Swaps in an antibody Fv against a DUF1801 domain-containing protein

The target is a DUF1801 domain-containing protein from a Chloroflexota bacterium.

Target sequence: MADSAALEAGVNRLLEEHPPGLQAIERALRATIQAAFPSAIEQVDFGNKLIAFGHSMKIRGLLFAIIAHKEHVNLQLADGADLADPTGLIEGTGKRIRHVKIRSVEAASSPGVVALILAQLAARPAA

Starting Fv, numbered sequentially along each chain: VH: EVQLVESGGGLVQPGRSLRLSCTTSGFDIFISLQSWFRQAPGKGLEWVGFIRNMWFEDTAEYAAFVKGRFTISRDDSRSIAYLQMTSLKPEDTAVYYCSRSKGDRLASDYWGQGTLVTVSS VL: DILMTQTPLSLSVTPGQPASISCKSSQSLLSRSGYNLLYWYLQKPGQSPQLLIYEASNRASGVPERFSGSGSGTDFTLKIRRVEAEDVGVYYCMQSLDGRRTFGQGTKVEIK

Predicted starting complex, target first:
């Protein structure tokens, strides 16, 4: 679809601002989210330098964001403070939103990361 | 239509505290970067600080002159951003503006009308 | 902090004539991806600031075509091709490199 081409162009424009190593991690994490959440509405936010995923772009429908930092990529989890985290991957101090730091392409599809993505999906099902 | 309205300004004695509010409508504050600026009478514009959108877990940045005296916060459910000012000095006398932007590298594109804070004995 | 220097600080212009304002920064405002993080604002008498130009050269929505921005790195210029009465006010450049914002001193534009 034309909307799909525009989304991909926007993703490429955002990610090309980042070092190749971070780009690779971001693309791998994006693919992991897409595999778990094929119905996601996805939006590039150039001003805040992130990609958001949700059932909608309203606060209750938002589930994930991908944010690059200097030496790692964050997977933001909308309900991260409330998710079960048996392997201790979740970090941050937000009241609800927390993150997982991802430092390699391999980590972006690790069982721990996939489990947290599925847990977040279960915590906010489609209305 | 996008609107921002500052409130809470007034006359206050040096050393005291004051909280300004920025009530917003016409956009989703939770995905917005909210900024505060000020302008002393007859002077130029000065950035005070900002608070990033929801994904950045309450992080804020401040101008050097703030030196820990001001705190920016947000209440996304009420669509309000706040500027808590403490240890106020006469040089803090200014019209305070709130604004929003689409991100930390993008310009503030909508501004409120301003609220006057006068710090005087 | 990045120092922003505007010249001139005051400008008196005959209606219909061009105006040009310079803004210089103490360090390059060019982002890693090649964007100049430089912005121009107009504050008309008694009003809040309004955005004119973002990223050095892009006009904000609703801004007349007579306004144009140019420059890169540390040297930037705002031009008004034909100044109109409604263009009076104070013009500010602002940088947002690293998110920390600083303004130039402002340039007051008046009509003769």
């Amino acid at each position: 679809m034309a909307d799909s081409a525009a989304l991909e162009a926007g993703v490429n424009r955002l990610l090309e601002e980042h070092p190749p190593g971070l780009q690779a991690i971001e693309r791998a994490l994006r693919a992991t989210i897409q595999a778990a959440f094929p119905s996601a509405i996805e939006q590039v936010d150039f001003g805040n330098k992130l990609i958001a995923f949700g059932h909608s772009m309203k606060i209750r429908g938002l589930l994930f964001a991908i944010i690059a930092h200097k030496e790692h990529v964050n997977l933001q989890l909308a309900d991260g403070a409330d998710l079960a985290d048996p392997t201790g991957l979740i970090e941050g101090t937000g009241k609800r939103i927390r993150h997982v730091k991802i430092r390699s392409v391999e980590a972006a599809s690790s069982p721990g990361v996939v489990a947290l993505i599925l847990a977040q999906l279960a915590a906010r099902p489609a209305a | 239509e996008v609107q921002l309205v500052e409130s809470g300004g007034g006359l206050v004695q040096p050393g005291r505290s004051l909280r300004l509010s920025c009530t917003t409508s016409g956009f989703d504050i939770f995905i917005s970067l909210q900024s505060w600026f000020r302008q002393a009478p007859g002077k130029g514009l000065e950035w005070v600080g900002f608070i990033r959108n929801m994904w950045f877990e309450d992080t804020a940045e401040y101008a050097a002159f703030v030196k820990g005296r001001f705190t920016i916060s947000r209440d996304d459910s009420r669509s309000i951003a706040y500027l808590q000012m403490t240890s106020l000095k006469p040089e803090d006398t200014a019209v305070y503006y709130c604004s929003r932007s689409k991100g930390d590298r993008l310009a503030s594109d909508y501004w409120g009308q301003g609220t006057l804070v006068t710090v005087s004995s | 902090d990045i120092l922003m220097t505007q010249t001139p600080l005051s400008l008196s212009v005959t209606p219909g004539q061009p105006a040009s304002i310079s803004c210089k920064s103490s360090q390059s405002l060019l982002s890693r991806s090649g964007y100049n993080l430089l912005y121009w604002y107009l504050q008309k008498p008694g009003q809040s600031p309004q955005l004119l130009i973002y990223e050095a050269s892009n006009r904000a929505s609703g801004v007349p075509e007579r306004f144009s921005g140019s420059g890169s790195g540390t040297d930037f210029t705002l031009k008004i091709r034909r100044v109109e009465a409604e263009d009076v006010g104070v013009y500010y450049c602002m940088q947002s490199l690293d998110g920390r914002r600083t303004f130039g001193q402002g340039t007051k534009v008046e009509i003769k």

Everything said here about structure and binding comes from computational prediction, not measurement.

1. The first mutant is heavy-chain D28Y/light-chain S33R. Asp28, in CDR-H1, only grazes target Lys58, while Ser33, in CDR-L1, rests against Glu17 on a target helix. The predicted verdict is a greatly impaired binder, and the starting design remains the incumbent. The mutant has no reliable pose. Both swaps add bulk and one removes a negative charge near a lysine, but the blame cannot be divided.

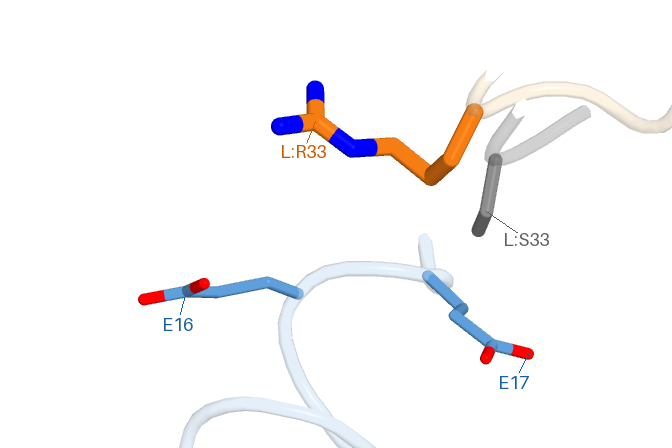
Light-chain S33R laid onto the earlier pose near target Glu16 and Glu17, with the old side chain gray, the new one orange and target residues blue. Each close-up shows one of several predicted models, with close polar atoms joined by dashes; the discussion ignores those that don't recur across predictions.

2. Heavy-chain D104M replaces a CDR-H3 aspartate that brushes target Gly47. Computed binding is weaker, and the incumbent stays. Again the model cannot place the antibody with confidence. Methionine may suit this spot poorly because target Lys49 is nearby, but so faint an original contact explains little.

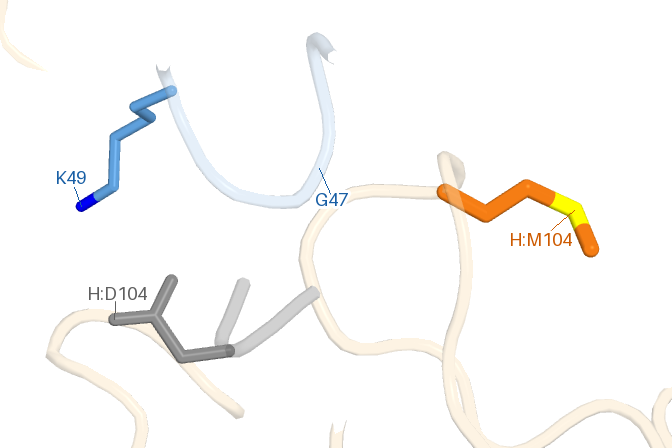
Heavy-chain D104M laid onto the earlier pose, with target Gly47 and Lys49.

3. Heavy-chain F56Y adds a hydroxyl to a CDR-H2 ring lying against target Asn48, Leu50 and Ile67. If tested, it should come out far ahead, and it becomes the incumbent. Tyr56 stays against Asn48 and Ile67 and hydrogen-bonds to the target backbone at Asn48 and Lys49, while heavy-chain Arg105 picks up target Phe46. The likely gain is a polar partner for the loop's backbone, obtained without giving up the ring.

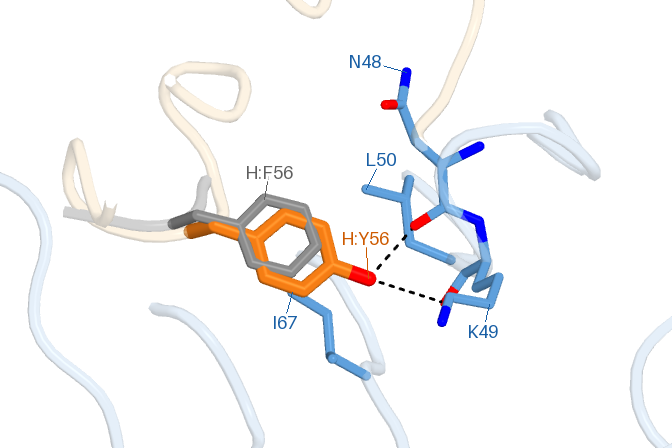
Heavy-chain F56Y with target Asn48, Lys49, Leu50 and Ile67.

4. Heavy-chain W55F/Y56N changes that tyrosine and its neighbor. Trp55 sits among target Leu50, Leu62, Phe64, Ala65, Gln76, Ala78 and Ile97, with a backbone hydrogen bond to Gln76. The model's verdict is an impaired binder, so Trp55 and Tyr56 stay. Phe55 keeps most of the pocket and reaches target Leu63, but loses Leu50. Asn56 still bonds to the Asn48 backbone but lets go of Lys49 and Ile67. Smaller side chains probably fill this largely hydrophobic surface less well, though neither swap is isolated.

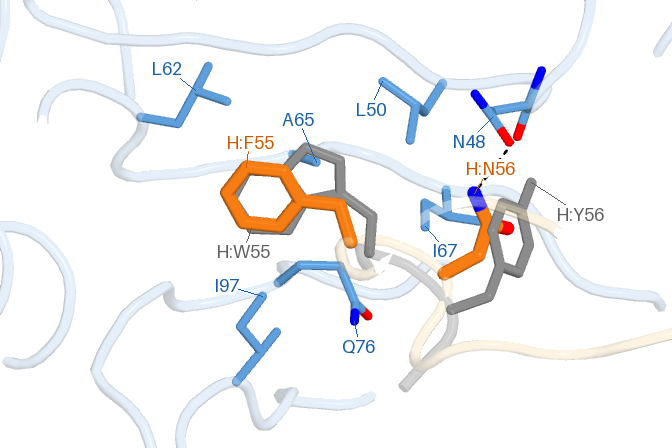
Heavy-chain W55F/Y56N with target Asn48, Leu50, Leu62, Ala65, Ile67, Gln76 and Ile97.

5. Light-chain D98Q neutralizes a CDR-L3 residue that has no persistent contact with the target. Computed binding is essentially unaltered, and the swap is not kept. Gln98 finds no partner either, so the position seems to lie outside the interface.

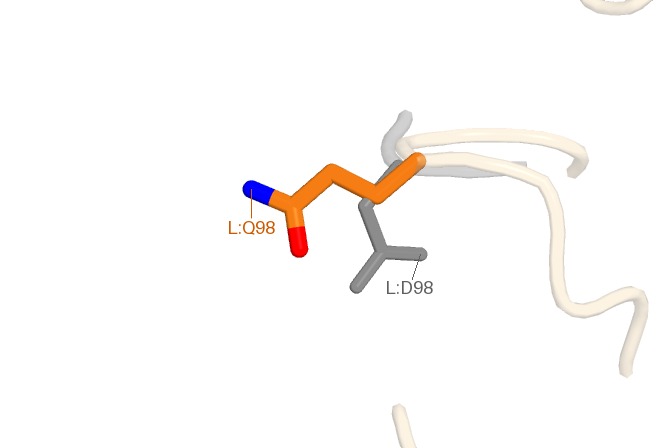
Light-chain D98Q, with no target residue close enough to draw.

6. Light-chain E55P puts proline in CDR-L2, where the glutamate only skims target Arg13. It is expected to finish about level with the incumbent, which stays. Pro55 makes no lasting contact. The opposite charges of glutamate and arginine apparently contribute little in this pose.

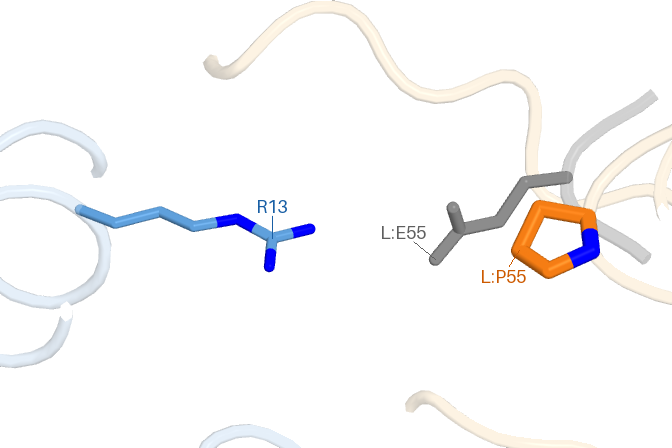
Light-chain E55P with target Arg13.

7. Heavy-chain E57D shortens a CDR-H2 glutamate that hydrogen-bonds to target Gln76 and His99 and leans on Ile97. The prediction is an impaired binder, and Glu57 is retained. Asp57 loses those partners and just reaches target Thr93 and Gly94. Elsewhere, heavy-chain Asp104 loses its backbone bond to target Gly47 and its salt bridge to Lys49. The shorter side chain probably brings a charge to the interface without the reach to satisfy it.

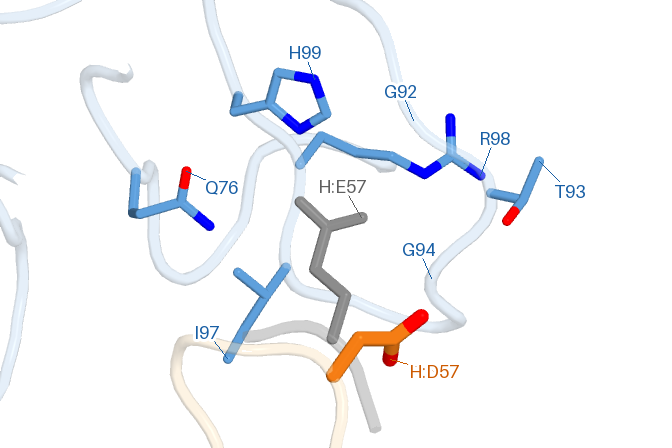
Heavy-chain E57D with target Gln76, Gly92, Thr93, Gly94, Ile97, Arg98 and His99.

8. Heavy-chain K102N alters a CDR-H3 residue that has a backbone hydrogen bond with target Asn48. Binding is computed to be about the same, and the incumbent stands. Asn102 merely grazes target Gly47, and heavy-chain Asp104 again loses its bonds to Gly47 and Lys49. These particular links therefore look dispensable, and probably do not explain the previous mutant's decline.

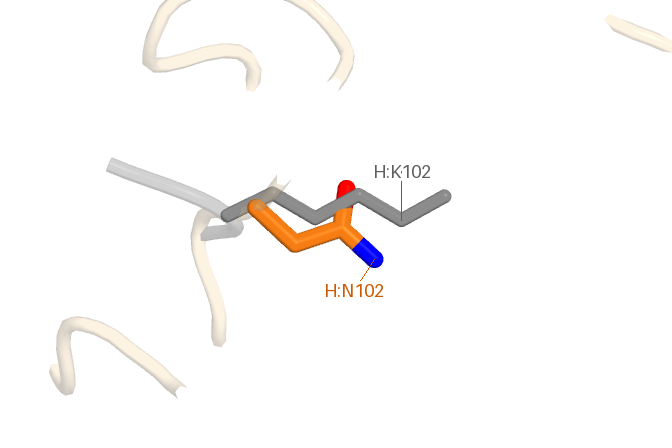
Heavy-chain K102N, with no target residue near enough to be shown.

9. Heavy-chain S32G removes a CDR-H1 side chain that has no regular target contact. It should come out ahead of the incumbent, and takes its place. Gly32 makes backbone hydrogen bonds to target Asp45 and Asn48, heavy-chain Leu33 settles on Gly47, and heavy-chain Arg52 bonds to the backbone of Gly47 and Asn48. In exchange, heavy-chain Ile31 loses its bond to Asn48, and Glu57 leaves target Gln76 and Ile97. Glycine's small size and conformational freedom likely let the two main chains fit more closely.

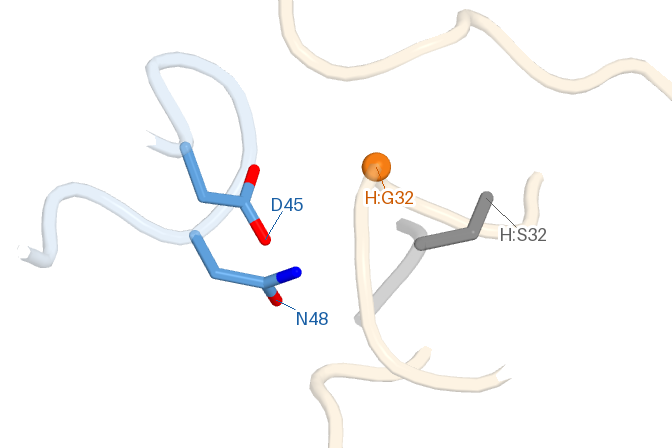
Heavy-chain S32G with target Asp45 and Asn48, the old binder laid onto the new pose.

10. The next mutant is heavy-chain I31T/light-chain S31N. Ile31 lies on Gln43 and Asp45 of a target strand, and Ser31 hydrogen-bonds to target Glu17. The modelled verdict is a much poorer binder, and neither swap is kept. Thr31 holds only Asp45. Asn31 hardly reaches Glu17, and light-chain Arg32 and Ser33 lose their backbone bonds to it as well. A loosened grip on the helix is a plausible cause, though the threonine may share the blame.

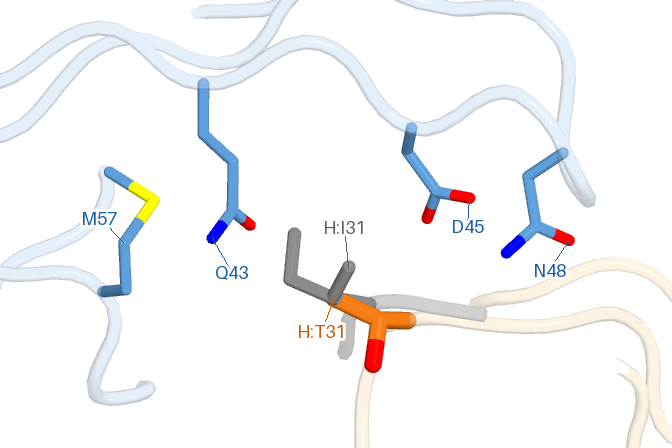
Heavy-chain I31T with target Gln43, Asp45, Asn48 and Met57.

11. Heavy-chain Y56N/E57G shrinks two adjacent CDR-H2 residues. Tyr56 bonds to the target backbone at Asn48 and Lys49 and covers Asn48, Leu50 and Ile67, while Glu57 now bonds to the backbone of target Gly94. Computed binding is tighter, and this mutant becomes the incumbent. Asn56 keeps the Asn48 backbone bond, Gly57 has no stable contact, and heavy-chain Arg52 no longer sits near the like-charged target Lys49. The contacts, mostly losses, do not readily explain the gain. Glycine may relax the loop or remove a poorly satisfied charge, but neither swap can be credited alone. Y56N also appeared in mutant 4, so its company evidently matters.

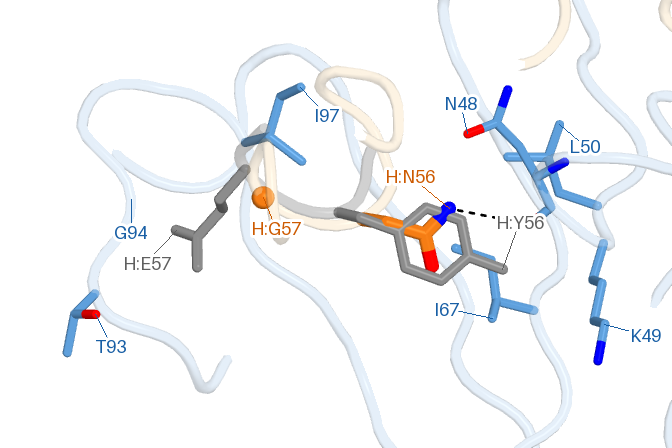
Heavy-chain Y56N/E57G with target Asn48, Lys49, Leu50, Ile67, Thr93, Gly94 and Ile97.

12. In heavy-chain I31Q/N53F, the original Ile31 by now only brushes target Gln43, Asp45 and Asn48, while Asn53, in CDR-H2, rests on Asn48 with a backbone hydrogen bond. The mutant is predicted to fall far behind the incumbent, which stays. Gln31 makes only faint contact, and Phe53 keeps Asn48 and adds target Leu62. Heavy-chain Phe30, however, moves off target Lys58 and Ile59 toward Asp45 and Ala52. The new ring may crowd Phe30 out of its seat, although the glutamine could also contribute.

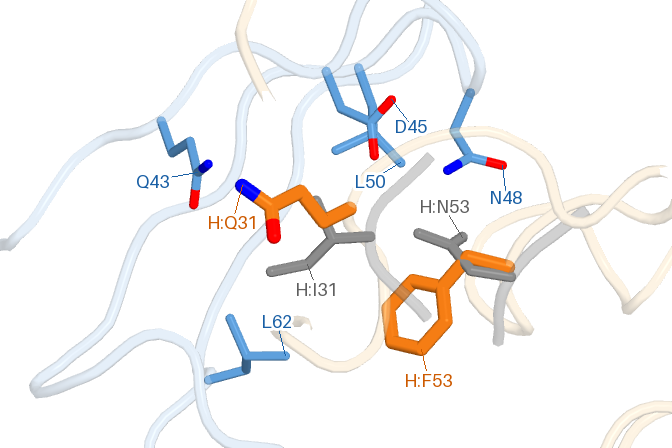
Heavy-chain I31Q/N53F with target Gln43, Asp45, Asn48, Leu50 and Leu62.

13. Heavy-chain F30Y adds a hydroxyl to the CDR-H1 ring that sits on target Lys58, Ile59 and Leu62. The computed verdict is a roughly equivalent binder, so Phe30 stays. Tyr30 keeps that packing and bonds to the target backbone at Met57 and Ile59, while heavy-chain Trp55 loses Leu62. The new bonds may do little more than repay the cost of stripping water from the hydroxyl.

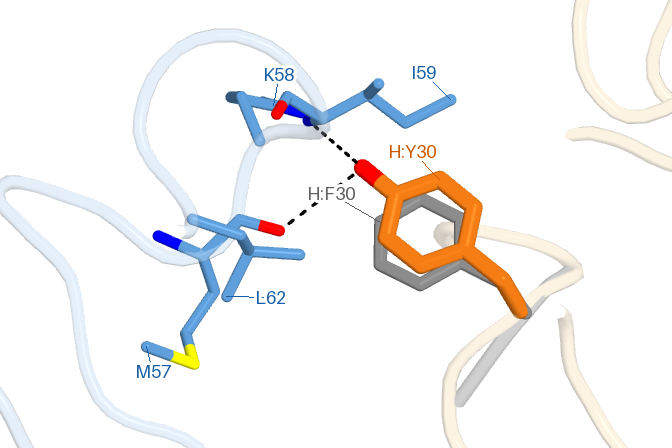
Heavy-chain F30Y with target Met57, Lys58, Ile59 and Leu62.

14. Heavy-chain W55V/G103I replaces the pocket-filling tryptophan and a CDR-H3 glycine that pairs, backbone to backbone, with target Phe46. Computed binding is much weaker, and the incumbent holds. Val55 keeps Leu50, Leu62 and the Gln76 bond but abandons Phe64, Ala65, Ala78 and Ile97. Ile103 keeps the Phe46 bond and adds packing on target Gln43 and Asp45. The underfilled pocket is the likelier culprit, consistent with mutant 4, though Trp55 is never changed alone.

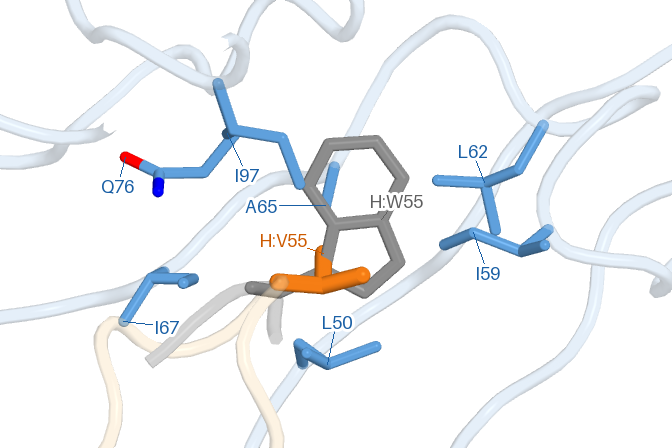
Heavy-chain W55V with target Leu50, Ile59, Leu62, Ala65, Ile67, Gln76 and Ile97.

15. Heavy-chain N56D turns the amide that bonds to the target's Asn48 backbone into a carboxylate. If tested, it should trail the incumbent badly, and it is not kept. Asp56 loses the bond and only grazes target Asn48 and Ile67, and heavy-chain Asp28 loses its salt bridge to target Lys58. Tyrosine and asparagine can donate a hydrogen bond to a backbone carbonyl, whereas phenylalanine and ionized aspartate cannot. That probably explains the preferences here, with aspartate also placing a charge beside a hydrophobic patch.

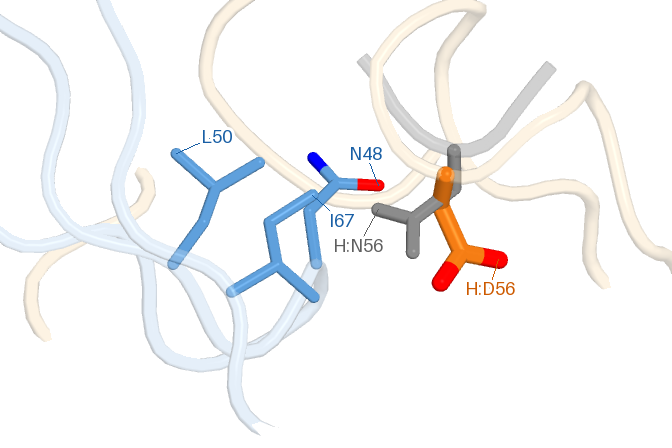
Heavy-chain N56D with target Asn48, Leu50 and Ile67.

The best design overall is mutant 11, which differs from the start by heavy-chain S32G/F56N/E57G and keeps the original light chain. It is predicted to bind far better than the starting Fv, with a confidently modelled interface.

Final Fv: VH: EVQLVESGGGLVQPGRSLRLSCTTSGFDIFIGLQSWFRQAPGKGLEWVGFIRNMWNGDTAEYAAFVKGRFTISRDDSRSIAYLQMTSLKPEDTAVYYCSRSKGDRLASDYWGQGTLVTVSS VL: DILMTQTPLSLSVTPGQPASISCKSSQSLLSRSGYNLLYWYLQKPGQSPQLLIYEASNRASGVPERFSGSGSGTDFTLKIRRVEAEDVGVYYCMQSLDGRRTFGQGTKVEIK

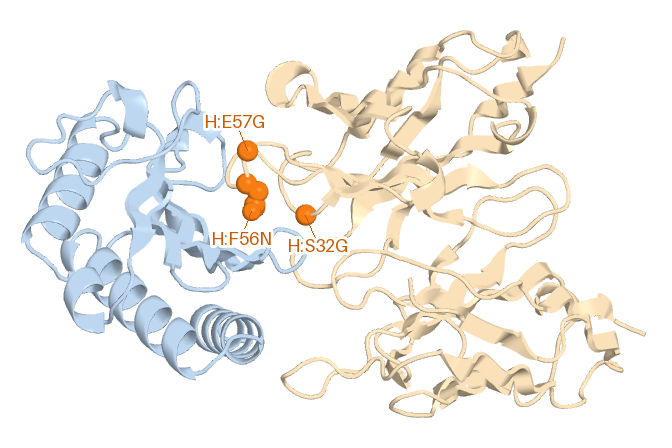
The final complex, with the target pale blue, the binder pale orange and the side chains that differ from the start as orange spheres.

Against this target, the predictions favor a large aromatic residue, heavy-chain Trp55, in the pocket running from target Leu50 and Leu62 to Ala78 and Ile97. They also favor a ring at heavy-chain 30, phenylalanine or tyrosine, on target Lys58, Ile59 and Leu62.

The target's Asp45 to Asn48 stretch is held mainly by hydrogen bonds involving backbone, from heavy-chain Gly32, Asn53, Asn56 and Gly103. Heavy-chain 32 does better as glycine, and 56 needs a neutral donor, with asparagine faring best alongside Gly57. On the target helix, small polar light-chain Ser31 and Ser33, together with Arg32, hold Glu17, while light-chain Tyr35 rests on Arg13. Light-chain 55 and 98 and heavy-chain 102 tolerate the swaps tried.

The predictions argue against aspartate at heavy-chain 56 or 57 and methionine at heavy-chain 104. On the less certain evidence of paired swaps, they also argue against shrinking Trp55, enlarging the CDR-L1 serines, replacing heavy-chain Ile31 with a polar residue, or adding bulk at heavy-chain 28 or 53.